Scientist: The target is a helix-turn-helix domain-containing protein from Negativibacillus massiliensis: MYGRRLRELRISLGYTQKQLADSLGISAESVSMYELGKRRPQKEIQQRINHLFCVTDQYFSQETEKDRVEELMMEIKRRI

The starting nanobody is: DVQLQASGGGSVQAGGSLRLSCVASQNIFSFNIMGWYRQVPGSQRERVALIHRSRIIYAGSVEGRFTISRDNAKNSIYLQMNNLKPEDSAVYYCRALKGKDYWGQGTQVTVSS

Predicted complex (target, then binder):
């Protein structure tokens, strides 16, 4: 869930994965892995994201049914 | 519980100007991310202008024509839209990020050729 919320937030704020990576001092590949849920960012990286985007840890831990429905609909659209 | 109220939309001829306002029910715009987004029916919302700390970002299609500003004393942000084009027609939404995401209800802008 963290990775999906991060990807959506990043896109809505106009960051590419590379721009976010540069702001965090990490590789664009690491950002991609975090967004896909293949790798968890260390706590320090999570705090840098929170500071950069003016959110808290709670923003990412609050999963809603709308978030799940939107992700499923996006998956369906990509398969069609 | 913060509410954002967008206003200032309307109908205008191409080349005209409008000023949008967004008023927050609480002091939310200090030291946070805020901005304007727009949406036409059937499309996703697109970012128009954003204040992020000291950085201001504009969509390429509006750069040089639109100006975002903030008045913290009035809990407000504004979008000055000059030299409007028909393709600027949309519902404009204000947004604020302070721990969580807040969106206004939108205000319609219609530009006639």
């Amino acid at each position: 869930m963290y990775g999906r919320r991060l990807r959506e937030l990043r896109i809505s704020l106009g960051y590419t994965q590379k721009q976010l990576a540069d702001s965090l001092g990490i590789s664009a590949e690491s950002v991609s892995m975090y967004e896909l849920g293949k790798r968890r960012p260390q706590k320090e990286i999570q705090q840098r994201i929170n500071h950069l985007f003016c959110v808290t840890d709670q923003y990412f831990s609050q999963e809603t049914e709308k978030d799940r429905v939107e992700e499923l609909m996006m998956e369906i659209k990509r398969r069609i | 519980d913060v509410q954002l109220q967008a206003s200032g939309g309307g109908s205008v001829q191409a080349g005209g100007s409008l000023r949008l306002s967004c008023v927050a029910s609480q002091n939310i715009f200090s030291f946070n991310i805020m901005g304007w987004y727009r949406q036409v029916p059937g499309s996703q919302r697109e970012r128009v202008a954003l204040i992020h700390r000291s950085r201001i970002i504009y969509a390429g299609s509006v750069e040089g024509r639109f100006t975002i500003s903030r008045d913290n004393a009035k809990n407000s942000i504004y979008l000055q839209m000059n030299n409007l084009k028909p393709e600027d027609s949309a519902v404009y939404y204000c947004r604020a990020l302070k721990g969580k995401d807040y969106w206004g209800q939108g205000t319609q802008v219609t530009v006639s050729s």

Colleague: Every structure and binding outcome here comes from prediction, not measurement.

Scientist: What happens with serine in place of the binder's Arg53 and phenylalanine in place of Lys98?

Colleague: The pair is predicted to be tolerated, with no real gain, so the starting design remains the parent, the one we build on. In CDR2, Ser53 gives up a hydrogen bond to the backbone of target His51, which seems dispensable. In CDR3, either residue at 98 only grazes target Cys54.

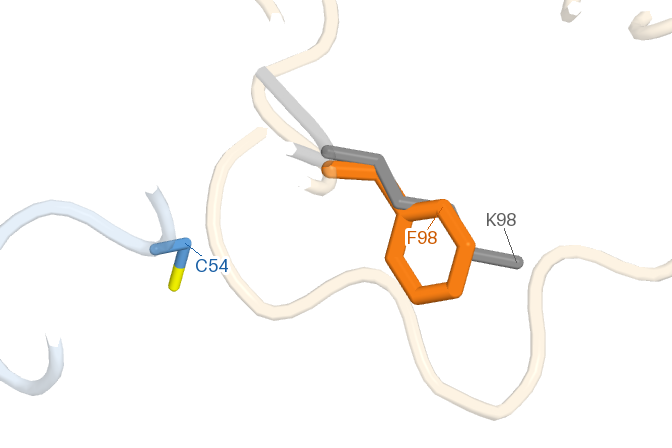
Phenylalanine in place of Lys98 near target Cys54, with the old side chain gray, the new one orange and target residues blue. Only one of the repeated predictions is pictured each time, with dashes for its possible hydrogen bonds; a bond that most other predictions lack is treated as absent in the text.

Scientist: And tyrosine in place of His52, with leucine in place of Gly99?

Colleague: That is a far poorer predicted binder, with no reliable placement on the target. The parent's His52 hydrogen-bonds to target Tyr15 and the Leu52 backbone, while Gly99 pairs backbones with target Cys54. Either larger residue might crowd these contacts.

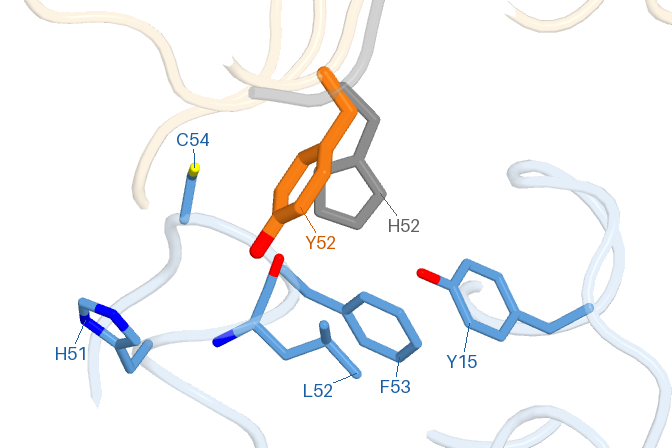
Tyrosine in place of His52, overlaid on the parent's pose near target Tyr15 and Leu52.

Scientist: What about isoleucine in place of Leu50 and arginine in place of Leu97?

Colleague: They are predicted to be severely damaging. Both leucines, from CDR2 and CDR3, rest against target Leu13, and the variant's position is uncertain. A charge beside that nonpolar side chain could be costly, though neither change is isolated.

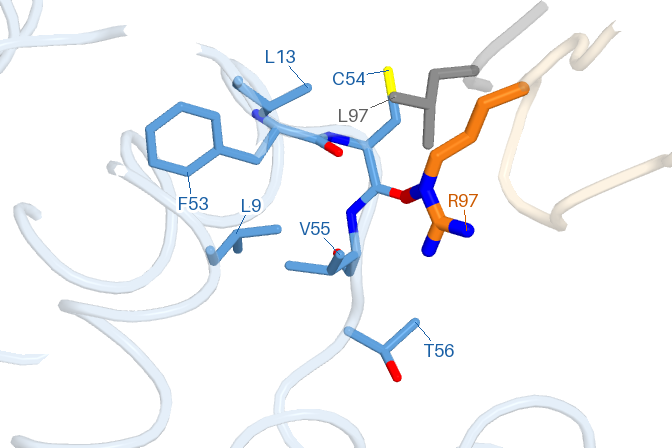
Arginine in place of Leu97, near target Leu13 and Val55.

Scientist: How does leucine in place of Lys100 fare?

Colleague: It is predicted to be advantageous, and this design becomes the parent. The CDR3 lysine hardly reaches target Tyr59, whereas leucine nestles against Gln58 and Tyr59 on a target helix. An uncharged, greasy side chain probably suits the aromatic ring better.

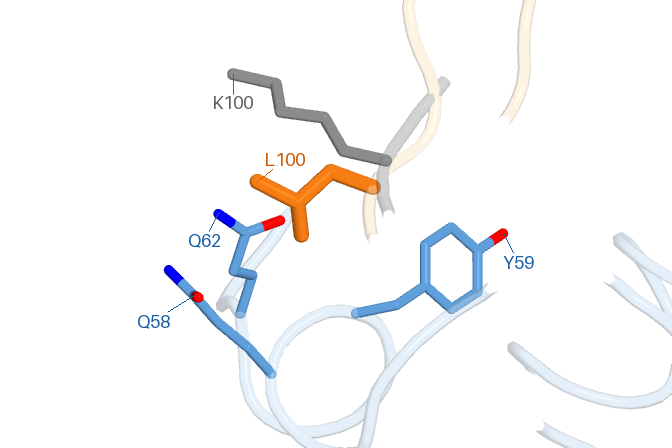
Leucine in place of Lys100, near target Gln58 and Tyr59.

Scientist: In CDR1, what of isoleucine in place of Phe31 and valine in place of Ile33?

Colleague: This is a better predicted binder, and both changes carry forward. Position 31 has no lasting contact either way. Ile33 meets target Leu13, Phe53 and Cys54; valine keeps only Cys54. Meanwhile, binder His52 settles against target Leu52, and binder Arg55 hydrogen-bonds to the target's Leu13 backbone. Less bulk may help CDR2 fit, but either change could be responsible.

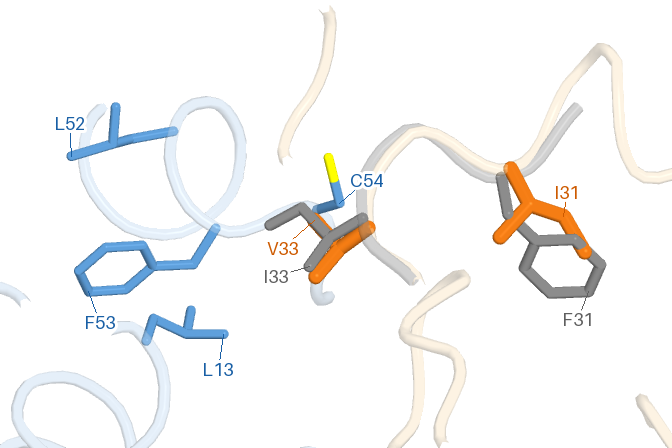
Valine in place of Ile33 and isoleucine in place of Phe31, with target Leu13, Phe53 and Cys54.

Scientist: Suppose we have proline in place of Gly99 and isoleucine in place of Leu100.

Colleague: Predicted binding is far poorer, and no dependable arrangement emerges. The parent's Gly99 backbone hydrogen-bonds to target Cys54 and Thr56. Proline lacks an amide hydrogen and restricts the backbone, so it plausibly breaks that pairing. Isoleucine might also disturb the fit at target Gln58 and Tyr59.

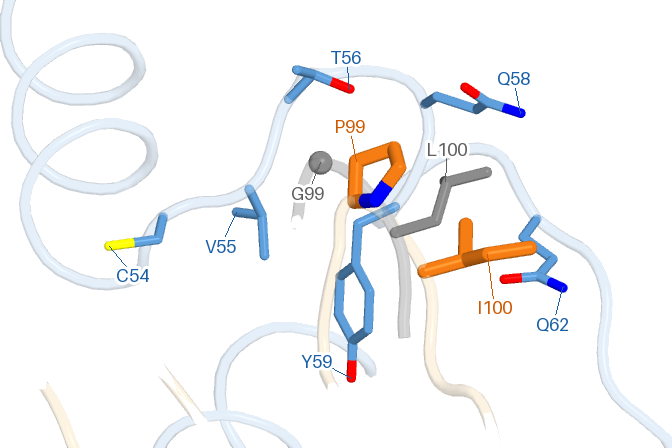
Proline in place of Gly99 and isoleucine in place of Leu100, near target Cys54, Thr56 and Tyr59.

Scientist: And lysine in place of Arg95, with glycine in place of Asp101?

Colleague: These CDR3 changes are predicted to be very damaging. Arg95 hydrogen-bonds to target Ser12 and Asp101 leans on target Tyr59, but their replacements only skim those partners. Keeping the positive charge does not preserve the bond.

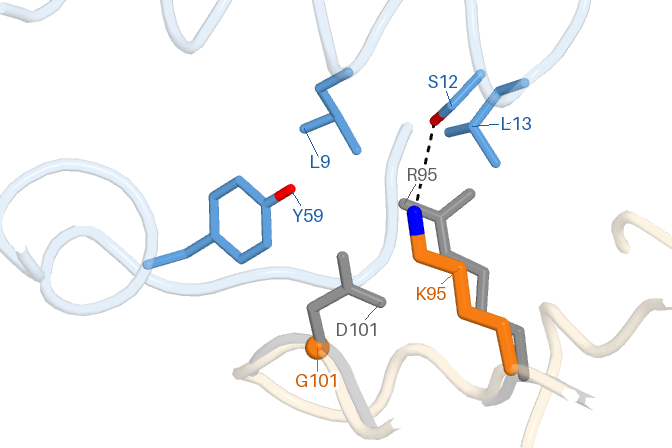
Lysine in place of Arg95 and glycine in place of Asp101, near target Ser12 and Tyr59.

Scientist: What comes of lysine in place of Leu97 and alanine in place of Gly99?

Colleague: A much poorer predicted binder, which cannot be placed with confidence. Leu97 lies against target Leu13 and Val55, an unlikely home for a charge. Even alanine's methyl might also hinder backbone pairing with target Cys54 and Thr56.

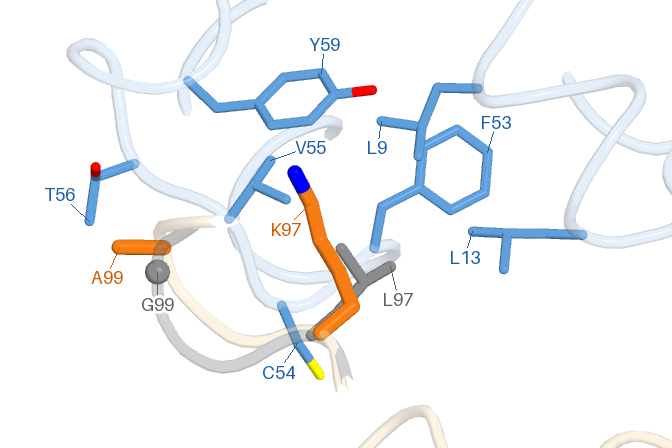
Lysine in place of Leu97 and alanine in place of Gly99, overlaid on the parent's pose near target Leu13, Cys54 and Val55.

Scientist: How about asparagine in place of Val33 and leucine in place of Met34?

Colleague: Together they are predicted to be damaging. Asn33 trades contact with target Cys54 for a hydrogen bond to the Phe53 backbone, while position 34 stays off the interface. Despite gains elsewhere, binder His52 and Arg55 lose their bonds to the target backbone, which may outweigh the new contacts.

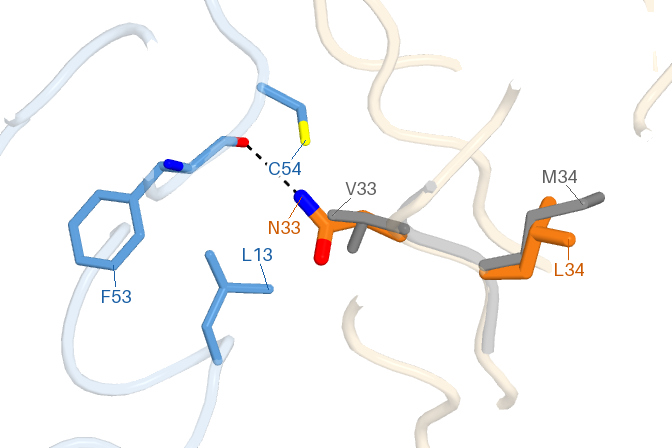
Asparagine in place of Val33 and leucine in place of Met34, with target Phe53 and Cys54.

Scientist: What does serine in place of Asp101 do?

Colleague: It is predicted to be tolerated, leaving things about level, so the parent keeps aspartate. Both residues lie against target Tyr59, suggesting that this contact needs no negative charge.

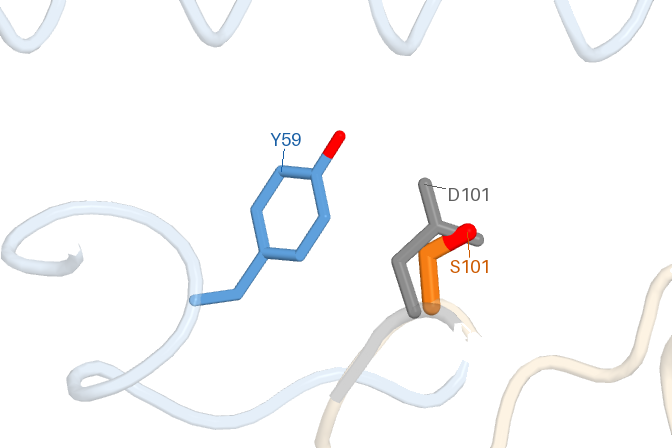
Serine in place of Asp101, beside target Tyr59.

Scientist: And glutamine in place of Leu50, plus lysine in place of Arg55?

Colleague: That design is a far poorer predicted binder. Gln50 still touches target Leu13 and adds a hydrogen bond to its backbone. However, Lys55 loses arginine's bond to that backbone and its close fit with target Tyr15, and binder His52 also stops resting on Tyr15. The new bond apparently cannot offset a loosened CDR2.

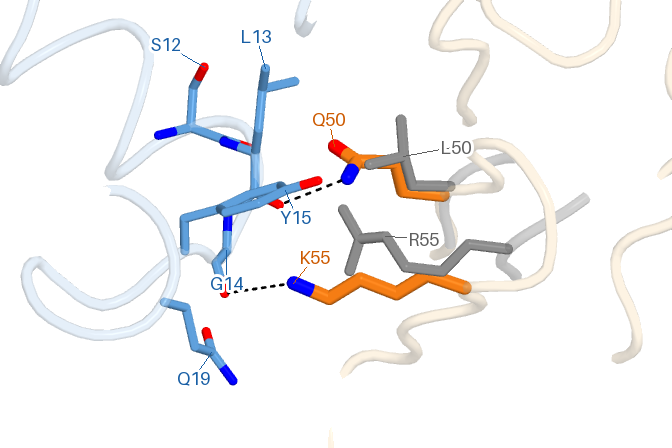
Lysine in place of Arg55 and glutamine in place of Leu50, near target Leu13 and Tyr15.

Scientist: What about glutamine in place of Leu97, alone?

Colleague: It is predicted to be severely damaging. Leucine's contacts with target Leu13 and Val55 give way to an uncertain complex. Since glutamine is neutral, polarity alone seems enough to spoil this hydrophobic spot.

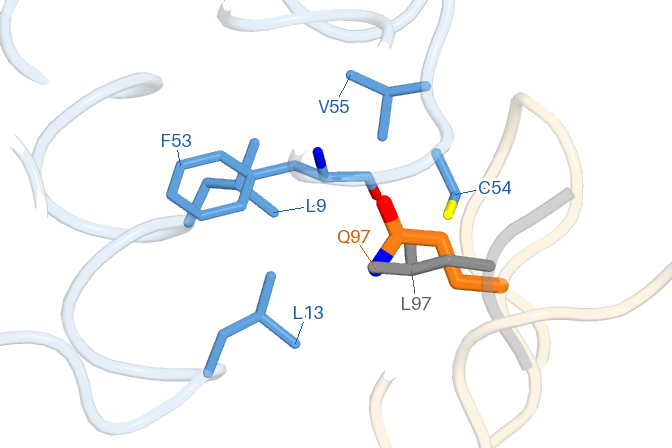
Glutamine in place of Leu97, near target Leu13 and Val55.

Scientist: Then isoleucine in place of both Leu50 and Asp101?

Colleague: The result is a much poorer predicted binder, without a trustworthy pose. The original residues touch target Leu13 and Tyr59, respectively. Both designs with Ile50 fare badly, hinting that branching near the backbone fits poorly there, but each carries another change.

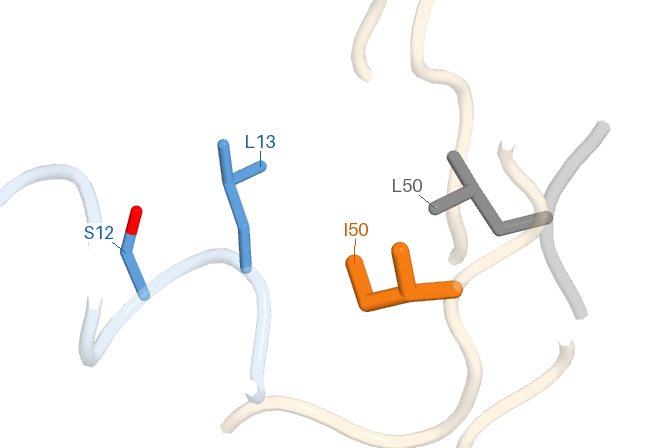
Isoleucine in place of Leu50, near target Ser12 and Leu13.

Scientist: How do leucine in place of Met34 and isoleucine in place of Leu97 fare?

Colleague: They are predicted to be advantageous, giving a new parent. Ile97 keeps the contact with target Leu13 and exchanges Val55 for Cys54, so the position stays hydrophobic with a different shape. Leu34, like methionine, makes no steady contact, but it could act indirectly, so the credit cannot be assigned.

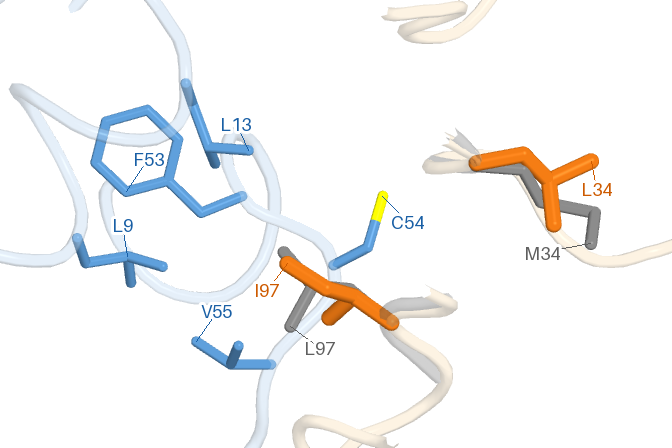
Isoleucine in place of Leu97 and leucine in place of Met34, with target Leu13, Cys54 and Val55.

Scientist: And arginine in place of Lys98, with asparagine in place of Leu100?

Colleague: This is a poorer predicted binder. Position 98 still only brushes target Cys54. Asn100 hydrogen-bonds to target Gln62 but gives up leucine's fit against Gln58 and Tyr59, probably the more valuable interaction.

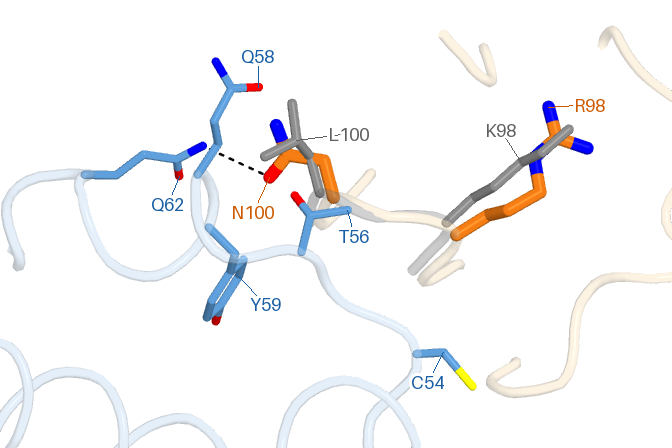
Asparagine in place of Leu100 and arginine in place of Lys98, near target Cys54, Tyr59 and Gln62.

Scientist: What of tryptophan in place of Leu50 and tyrosine in place of Arg55?

Colleague: The pair is predicted to be highly damaging, and the binder's placement is unresolved. Tryptophan may be too large beside target Leu13. Tyrosine is unlikely to reproduce Arg55's hydrogen bonds to the backbone of target Leu13 and Gly14.

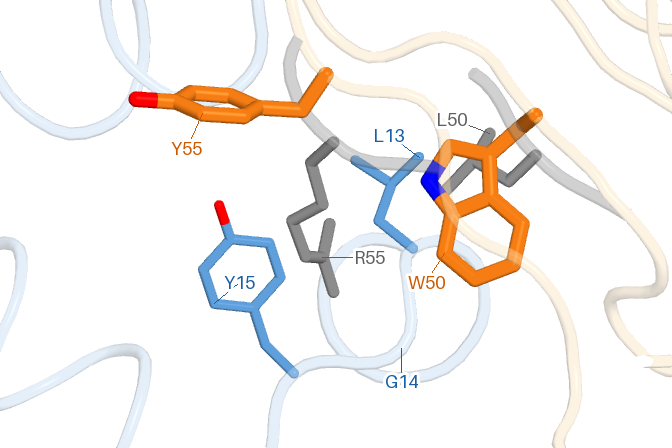
Tyrosine in place of Arg55 and tryptophan in place of Leu50, near target Leu13, Gly14 and Tyr15.

Scientist: Suppose there is leucine in place of Arg95 and glycine in place of Asp101.

Colleague: Predicted binding is poorer. Leu95 loses the hydrogen bond to target Ser12, although the binder's framework Tyr37 shifts its own bond from that serine's backbone to its side chain. Gly101 leaves target Tyr59 and bonds through its backbone to Gln62. These adjustments may compensate only partly.

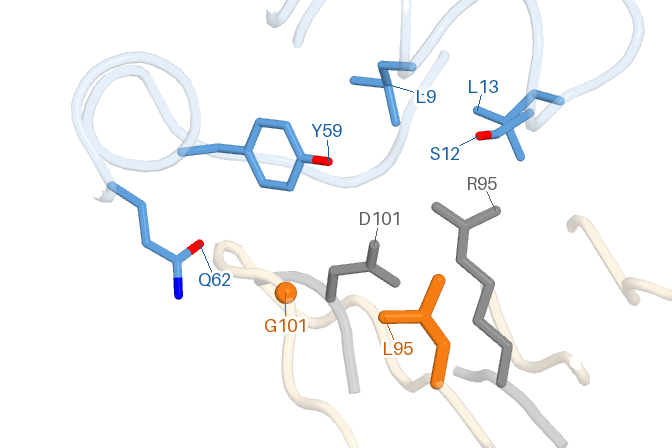
Glycine in place of Asp101 and leucine in place of Arg95, with target Ser12, Tyr59 and Gln62.

Scientist: What happens with leucine in place of Val33?

Colleague: It is predicted to be damaging. Leucine reaches target Leu13 and Phe53 as well as Cys54, but binder Tyr37, Arg47 and His52 lose contacts with target Ser12, Ile11 and Tyr15, respectively, though His52 gains a hydrogen bond to Tyr15. Extra bulk here may unsettle the surrounding fit.

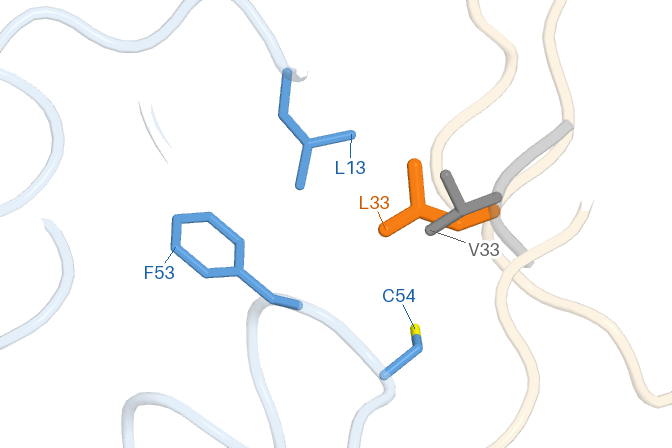
Leucine in place of Val33, near target Leu13, Phe53 and Cys54.

Scientist: And tyrosine in place of His52, by itself?

Colleague: It makes a poorer predicted binder. Tyrosine keeps the bond to the target's Leu52 backbone, adds one to Tyr15 and touches Leu13. However, binder Arg47 and Arg55 lose their bonds to the target backbone, perhaps because the larger ring shifts the interface.

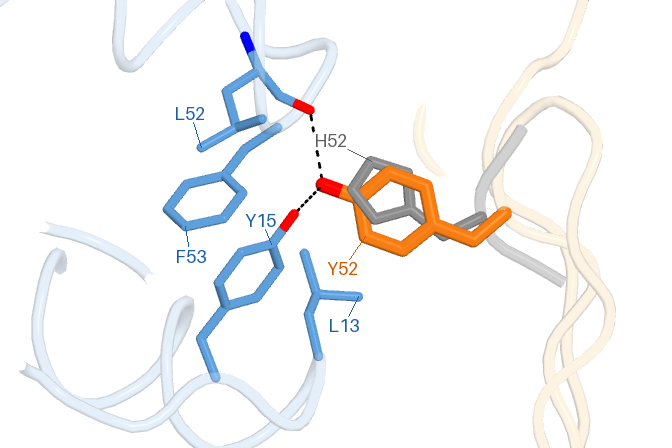
Tyrosine in place of His52, near target Leu13, Tyr15 and Leu52.

Scientist: Which design is best overall?

Colleague: The one carrying Ile31, Val33, Leu34, Ile97 and Leu100. It is a far better predicted binder than the start, with a confidently modelled interface: DVQLQASGGGSVQAGGSLRLSCVASQNIFSINVLGWYRQVPGSQRERVALIHRSRIIYAGSVEGRFTISRDNAKNSIYLQMNNLKPEDSAVYYCRAIKGLDYWGQGTQVTVSS

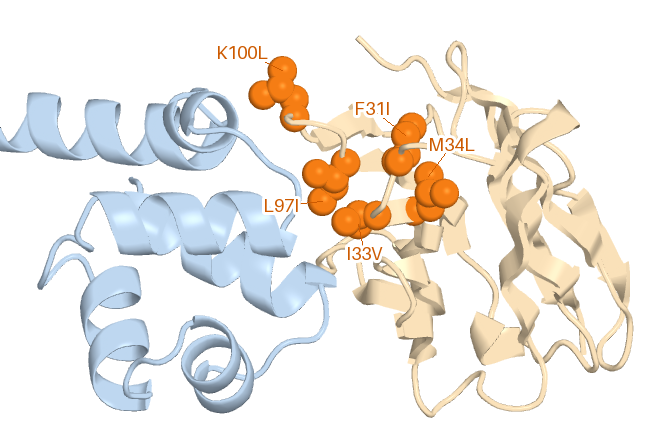
The final complex, with the target pale blue, the binder pale orange and side chains that differ from the start as orange spheres.

Scientist: So what does this target want from a binder?

Colleague: The predictions favor aliphatic side chains of the right shape: binder Leu50 and Ile97 against target Leu13, a compact Val33 against target Cys54, and Leu100 against target Gln58 and Tyr59. They also favor keeping the surrounding hydrogen bonds. Binder Gly99 pairs with target Cys54 and Thr56, binder Tyr37 and Arg95 hold target Ser12, and binder Arg47, His52 and Arg55 reach the target's backbone.

Binder positions 53 and 98 look more forgiving, and 101 accepts serine. The predictions argue against polar residues at 97 and extra bulk at 33 or 52. On the weaker evidence of paired changes, they also discourage replacing Leu50, Arg55, Arg95 or Gly99. A new contact is unlikely to help if it dislodges those around it.